Designing a minibinder for a Nitrospirota nucleotidyltransferase domain protein

The target, a polymerase beta nucleotidyltransferase domain-containing protein from Nitrospirota: MITIKDDVIAKLKSFLLGYDNAIFAFLFGSYAEGSVTRDSDLDIAIFFNSRPDIYMRNELRGELEKMLGKTADLVALNDASPVIRMQVLRKGILLVNKYPMVYNEFFVNTIKEYYDLKQNRKQIEENIFKGRIYA

The starting binder, 93 residues long: SLLSFLRQLARIVERYERAKRADEDEEEEEEEIEEEIKKFIKAAKKKVRKAEENGEATDEDEDLLFLLDAIEEGGIDFIILLVSRFRRRFRRR

Folding the sequences together gives this model.
């Protein structure tokens, strides 16, 4: 028996394999972590070859929602914060990976940017402790 | 720590890159270094998992375990890229 999650993953993989502008993509959020309800939104993260404008993103989201019968939320990994990118890499389900070198660069850059973010946060917390920052 | 792990990995990668630049008859050395990298990664994973079993694992250990899993899936090319992106962090004083 195919679960709701497995059916969603299969449909997404098939669609995204045929969507030329997707270099790689993930399902993330509640569906990926197994804490879904029937009303949960689908969280889909895509790294695009060419960054779509708002009209193209809305059209893509609409196509996905029609195909899946569920509300979808799209994240462009091209523009996402290191925190979101790391969440996707840690807990997401890889749907397609058409260009492994591009994916590897994204992964490594995310780890580096996330490490840098954690070092900056650590420094800010130390400054607050020492009374150097009014907050 | 992540940076300490990456420093040690970088030293092994430098030997790999040097062996690869050497002309002819260095393929056996490349294979030995690749196996050394695999052993290094497996040893690091075992250490982190043992810390988890003892309730001693930190958030940094969880980040390292995630990275180690990514390295195993990505192979030597991923490792070379990773080391190159962090290389400036090794020299900062």

The site is helical. Target residues M86, L89, F107, V108, I111 and Y115 offer hydrophobic surface, alongside charged R90, E105, K112, D116 and K118. The binder meets it mainly with helices 3 and 4. All structures and binding effects described here are predicted, not measured.

Each round edits the reference, the best design so far, and is compared with it. Edits always name binder residues.

Round 1. What does F86R do in helix 4, where the phenylalanine lies against target I111, K112 and Y115? Result: The variant is expected to be a weaker binder. The arginine only grazes target K112, the binder shifts, and binder R89 loses its salt bridge to target D116. New backbone hydrogen bonds to that lysine apparently cannot make up for the lost hydrophobic packing.

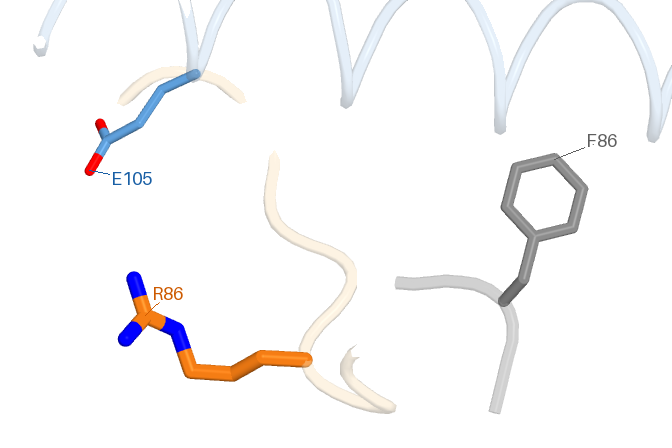
F86R near target E105, with the old binder overlaid on the new pose; close-ups show old side chains gray, new ones orange and target residues blue. Dashes in these pictures mark polar contacts in a single prediction; only those that persist from model to model count as bonds in the text.

Round 2. Binder F78, in helix 4, rests on target N104, F107 and V108. How does F78N fare? Result: It is expected to hurt greatly, and no reliable bound arrangement emerges. A small polar amide probably cannot cover the nonpolar surface that the ring does.

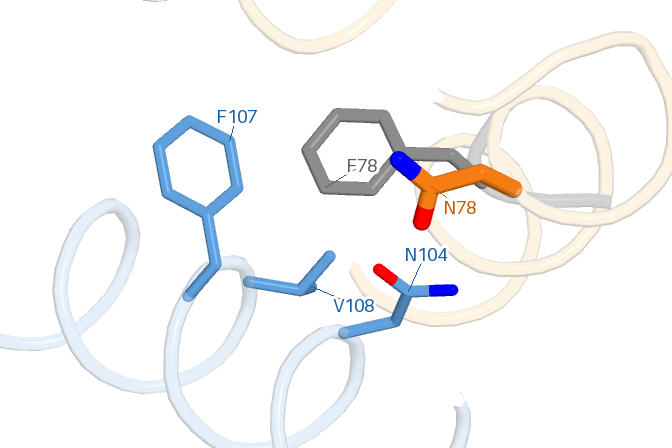
F78N with target N104, F107 and V108.

Round 3. What follows from L82V, which shortens a helix 4 leucine touching target V108? Result: Predicted binding is essentially unchanged, and the reference stays. Valine hardly reaches target V108, but binder F86 picks up that contact while leaving target Y115, perhaps compensating.

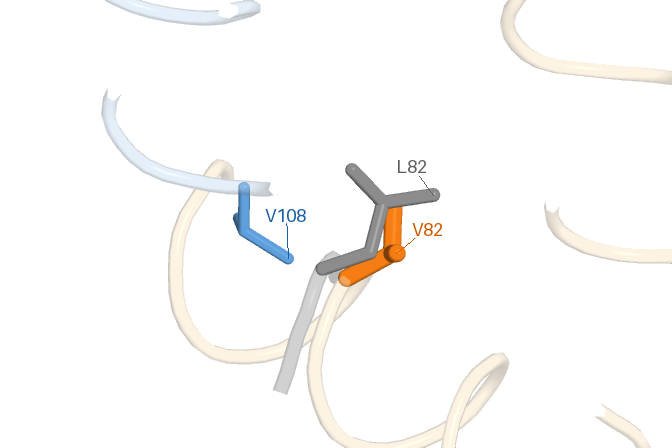
L82V with target V108.

Round 4. Binder F66, in helix 3, nestles against target M86, L89, R90 and F107. What does the added hydroxyl of F66Y do? Result: This design is expected to be a much weaker binder. Tyrosine keeps those neighbors and hydrogen-bonds to the backbone of target L89, while binder D63 loses its salt bridge to target R90. Accommodating a polar group here may cost more than the new bond returns.

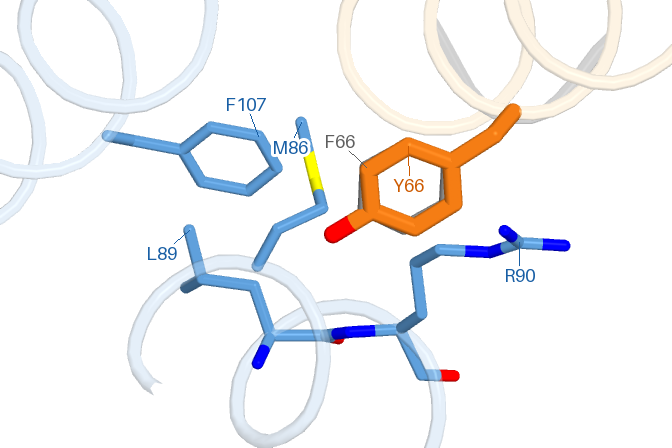
F66Y with target M86, L89, R90 and F107.

Round 5. Binder R89, in helix 4, pairs with target D116 but sits near the like charge of target K112. What happens when R89E reverses its charge? Result: The edit is expected to help and enters the reference. Glutamate forms a salt bridge with target K112 and packs against it and Y115, though it lies near target D116. The lysine seems to be the more rewarding partner.

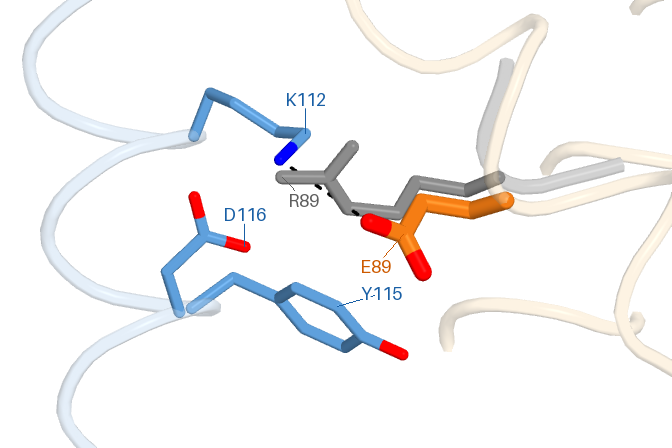
R89E with target K112, Y115 and D116.

Round 6. How does L81V + E89I fare in helix 4, where the leucine touches target N104, E105 and V108 and the glutamate pairs with target K112? Result: The pair is expected to hurt badly. Valine retains the leucine's neighbors, but isoleucine finds no lasting contact, and binder F86 leaves target I111 and Y115. Losing the salt bridge and nearby packing is a plausible cause, though neither edit is tested alone.

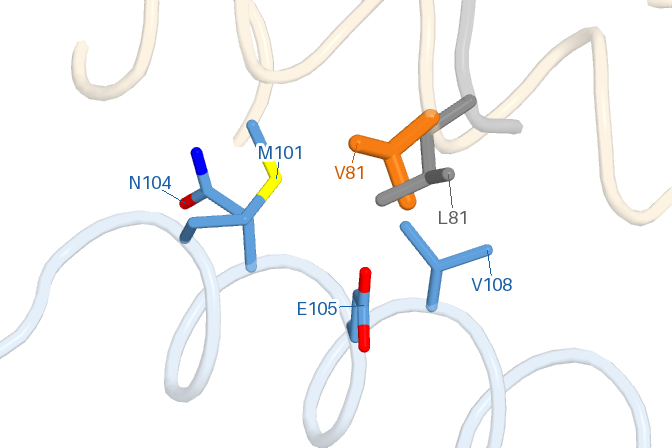
L81V with target M101, N104, E105 and V108.

Round 7. Binder F66 covers target M86, L89, R90 and F107, and binder F86 covers target I111, K112 and Y115. What comes of resizing both with F66V + F86W? Result: A weaker binder is expected. Both replacements keep the same partners, while binder L67 leaves target I111 and binder E89 leaves target Y115. The fit may be poorer, but the contacts do not show which edit is responsible.

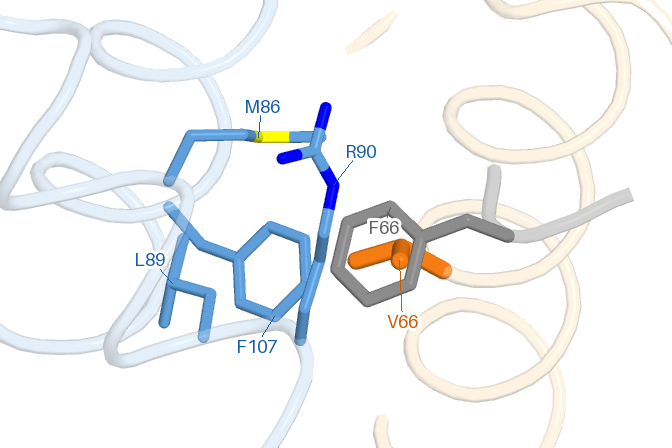
F66V with target M86, L89, R90 and F107.

Round 8. What is the effect of L67I + L81N, given that binder L67 in helix 3 touches target I111 and binder L81 touches target N104, E105 and V108? Result: Binding is expected to stay about level, so neither edit is kept. Isoleucine still meets target I111, and asparagine hydrogen-bonds to target N104 while touching V108. That bond may offset the leucine's lost packing.

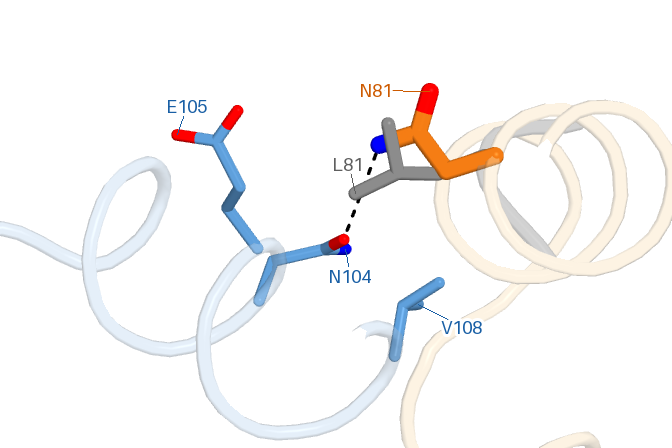
L81N with target N104, E105 and V108.

Round 9. Neither L65 nor G74 in binder helix 3 has a lasting target contact. What does L65E + G74L do? Result: The variant is expected to be a stronger binder and becomes the reference, with R89E retained. Binder L74 reaches target Y103 and F107, E65 stays off the target, and binder L67 leaves target I111. New packing on the aromatic rings is the likeliest reason, although both edits could also stabilize the helix and their shares are unknown.

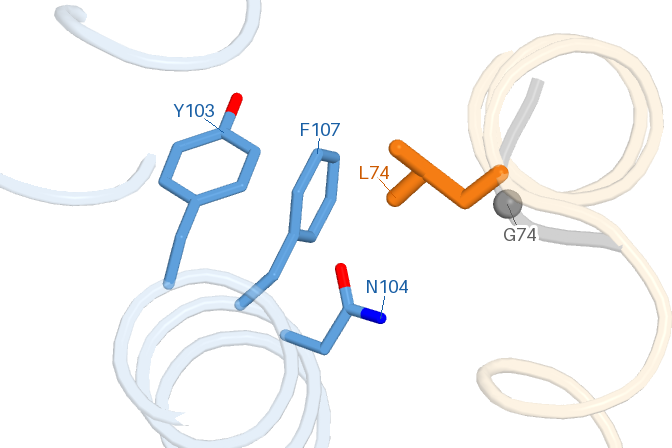
G74L with target Y103, N104 and F107.

Round 10. How does F66I + E89Y fare, replacing the ring on target M86, L89, R90 and F107 and the acid paired with target K112? Result: The combination is expected to hurt. Isoleucine holds only target R90 and F107. Tyrosine lies along target K112, Y115 and D116, hydrogen-bonding to the last, but cannot form a salt bridge. Either loss could account for the decline.

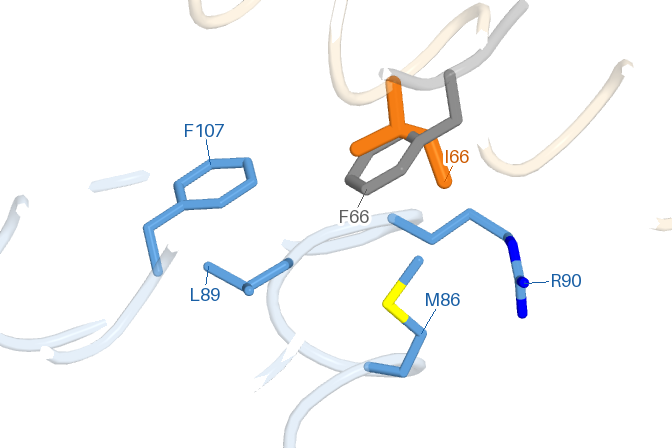
F66I with target M86, L89, R90 and F107.

Round 11. Binder L82 now touches target I111 as well as V108. What does L82V do in this setting? Result: This time it is expected to give a weaker binder. Valine reaches only target V108. Unlike in round 3, the leucine has an I111 contact to lose, which may matter all the more with binder L67 no longer there.

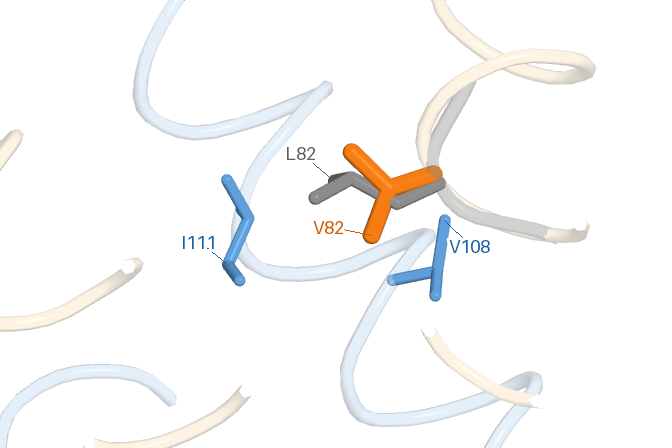
L82V with target V108 and I111.

Round 12. Binder D63, in helix 3, forms salt bridges with target R90 and K118. Does lengthening it with D63E matter? Result: Little change in binding is expected, and the aspartate stays. Glutamate gives up target R90 but pairs with and packs against K118. The R90 bridge thus looks dispensable here, and its loss alone probably does not explain round 4.

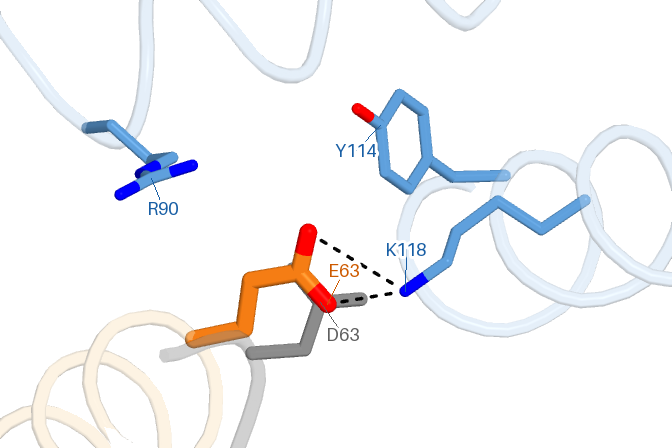
D63E with target R90, Y114 and K118.

Round 13. What about L2M, at a helix 1 leucine that leans on target Y115? Result: It is expected to make no real difference and is not adopted. Methionine only brushes the tyrosine, while binder L67 regains target I111. These small changes may cancel.

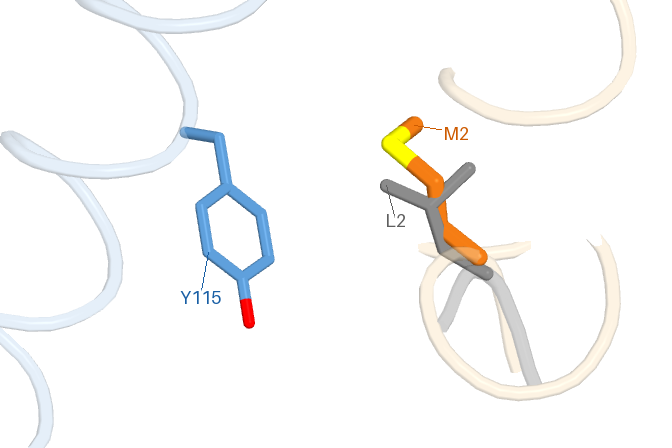
L2M with target Y115.

Round 14. What happens when F66K puts a lysine in place of the ring on target M86, L89, R90 and F107? Result: A far weaker binder is expected, with no dependable model of the complex. Placing a positive charge among hydrophobic side chains and beside target R90 is probably costly.

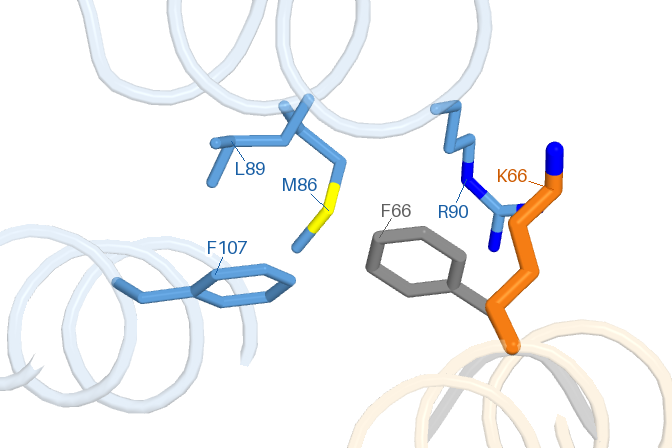
F66K overlaid on the earlier design's pose, with target M86, L89, R90 and F107.

Round 15. Binder L3 in helix 1 skims target Y115, and binder A70 in helix 3 sits on target F107. How does L3M + A70G fare? Result: Together they are expected to hurt severely. Methionine settles against target Y115, but glycine scarcely meets target F107. Losing the methyl group and loosening the helix could explain this, though the glycine is not tested separately.

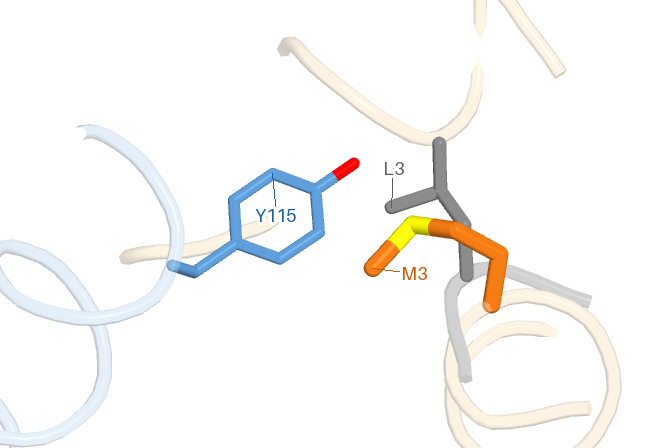
L3M with target Y115.

Round 16. What comes of L81E + E89L, with the leucine now touching target N104 and the glutamate engaging target K112 and Y115? Result: The design is expected to be a much weaker binder. Binder E81 touches target V108 instead, and binder L89 keeps only target Y115. As in round 6, the K112 salt bridge disappears, a likely contributor, but an acid near target E105 could also be unfavorable.

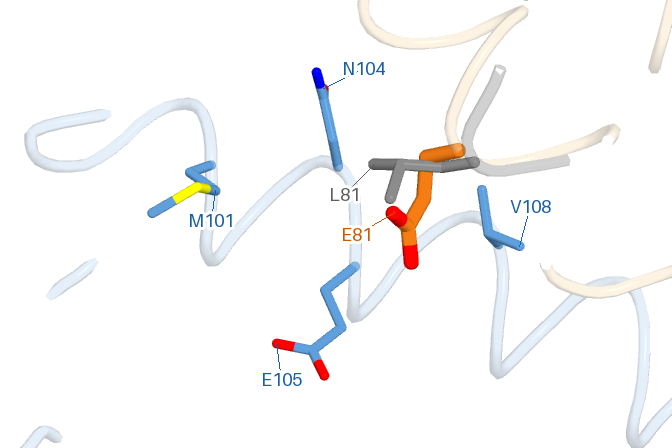
L81E with target M101, N104, E105 and V108.

Round 17. Binder D63 pairs with target R90 and K118, and binder F78 lies on target N104, F107 and V108. What does D63N + F78Y do? Result: It is expected to hurt. Asparagine trades the salt bridges for hydrogen bonds to target R90 and Y114. Tyrosine keeps only target N104, and binder L74 slips off target F107. Lost charge pairing, lost packing or both seem to outweigh a new salt bridge between binder E60 and target K122.

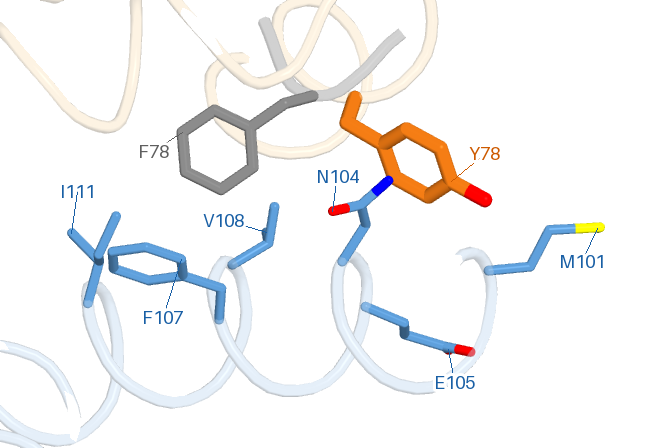
F78Y with target M101, N104, E105, F107, V108 and I111.

Round 18. In helix 4, binder R85 touches target V108 and K112 and hydrogen-bonds to N109, while binder E89 pairs with target K112. What follows from R85K + E89R? Result: The expectation is a weaker binder. Lysine pairs with target E105 but loses the N109 bond. Arginine regains target D116 and again faces the like charge of K112. Undoing round 5 probably contributes, while the lysine's own effect is unresolved.

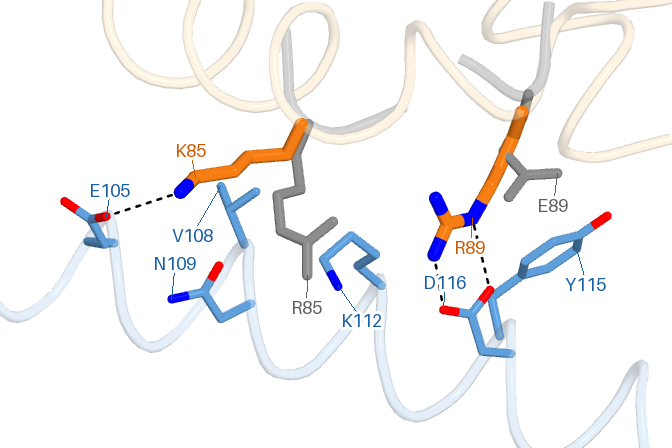
R85K + E89R with target E105, V108, N109, K112, Y115 and D116.

The best design overall comes from round 9 and carries L65E + G74L + R89E. It is expected to be a far stronger binder than the start, and its interface is modelled with confidence.

Its sequence: SLLSFLRQLARIVERYERAKRADEDEEEEEEEIEEEIKKFIKAAKKKVRKAEENGEATDEDEDLEFLLDAIEELGIDFIILLVSRFRREFRRR

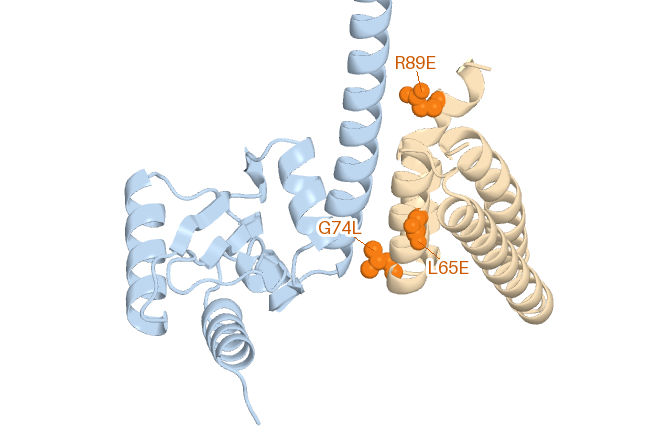
The final complex, with the target pale blue, the binder pale orange and side chains that differ from the start as orange spheres.

For this target, the predictions favor a hydrophobic binder face across target M86, L89, F107, V108, I111 and Y115. Phenylalanine is preferred at binder positions 66, 78 and 86, with leucine at 82 once it reaches target I111. Leucine at binder 74 and alanine at 70 also look favorable against target F107, though that evidence comes from paired edits.

Around this face, the predictions favor glutamate at binder 89 to pair with target K112, and accept either acid at binder 63 beside target K118. Binder R85 supplies a hydrogen bond to target N109, and binder positions 2, 67 and 81 tolerate some substitutions. They disfavor polar or charged replacements for the central phenylalanines, even tyrosine at binder 66, and every design that gives up binder E89 is expected to bind more weakly.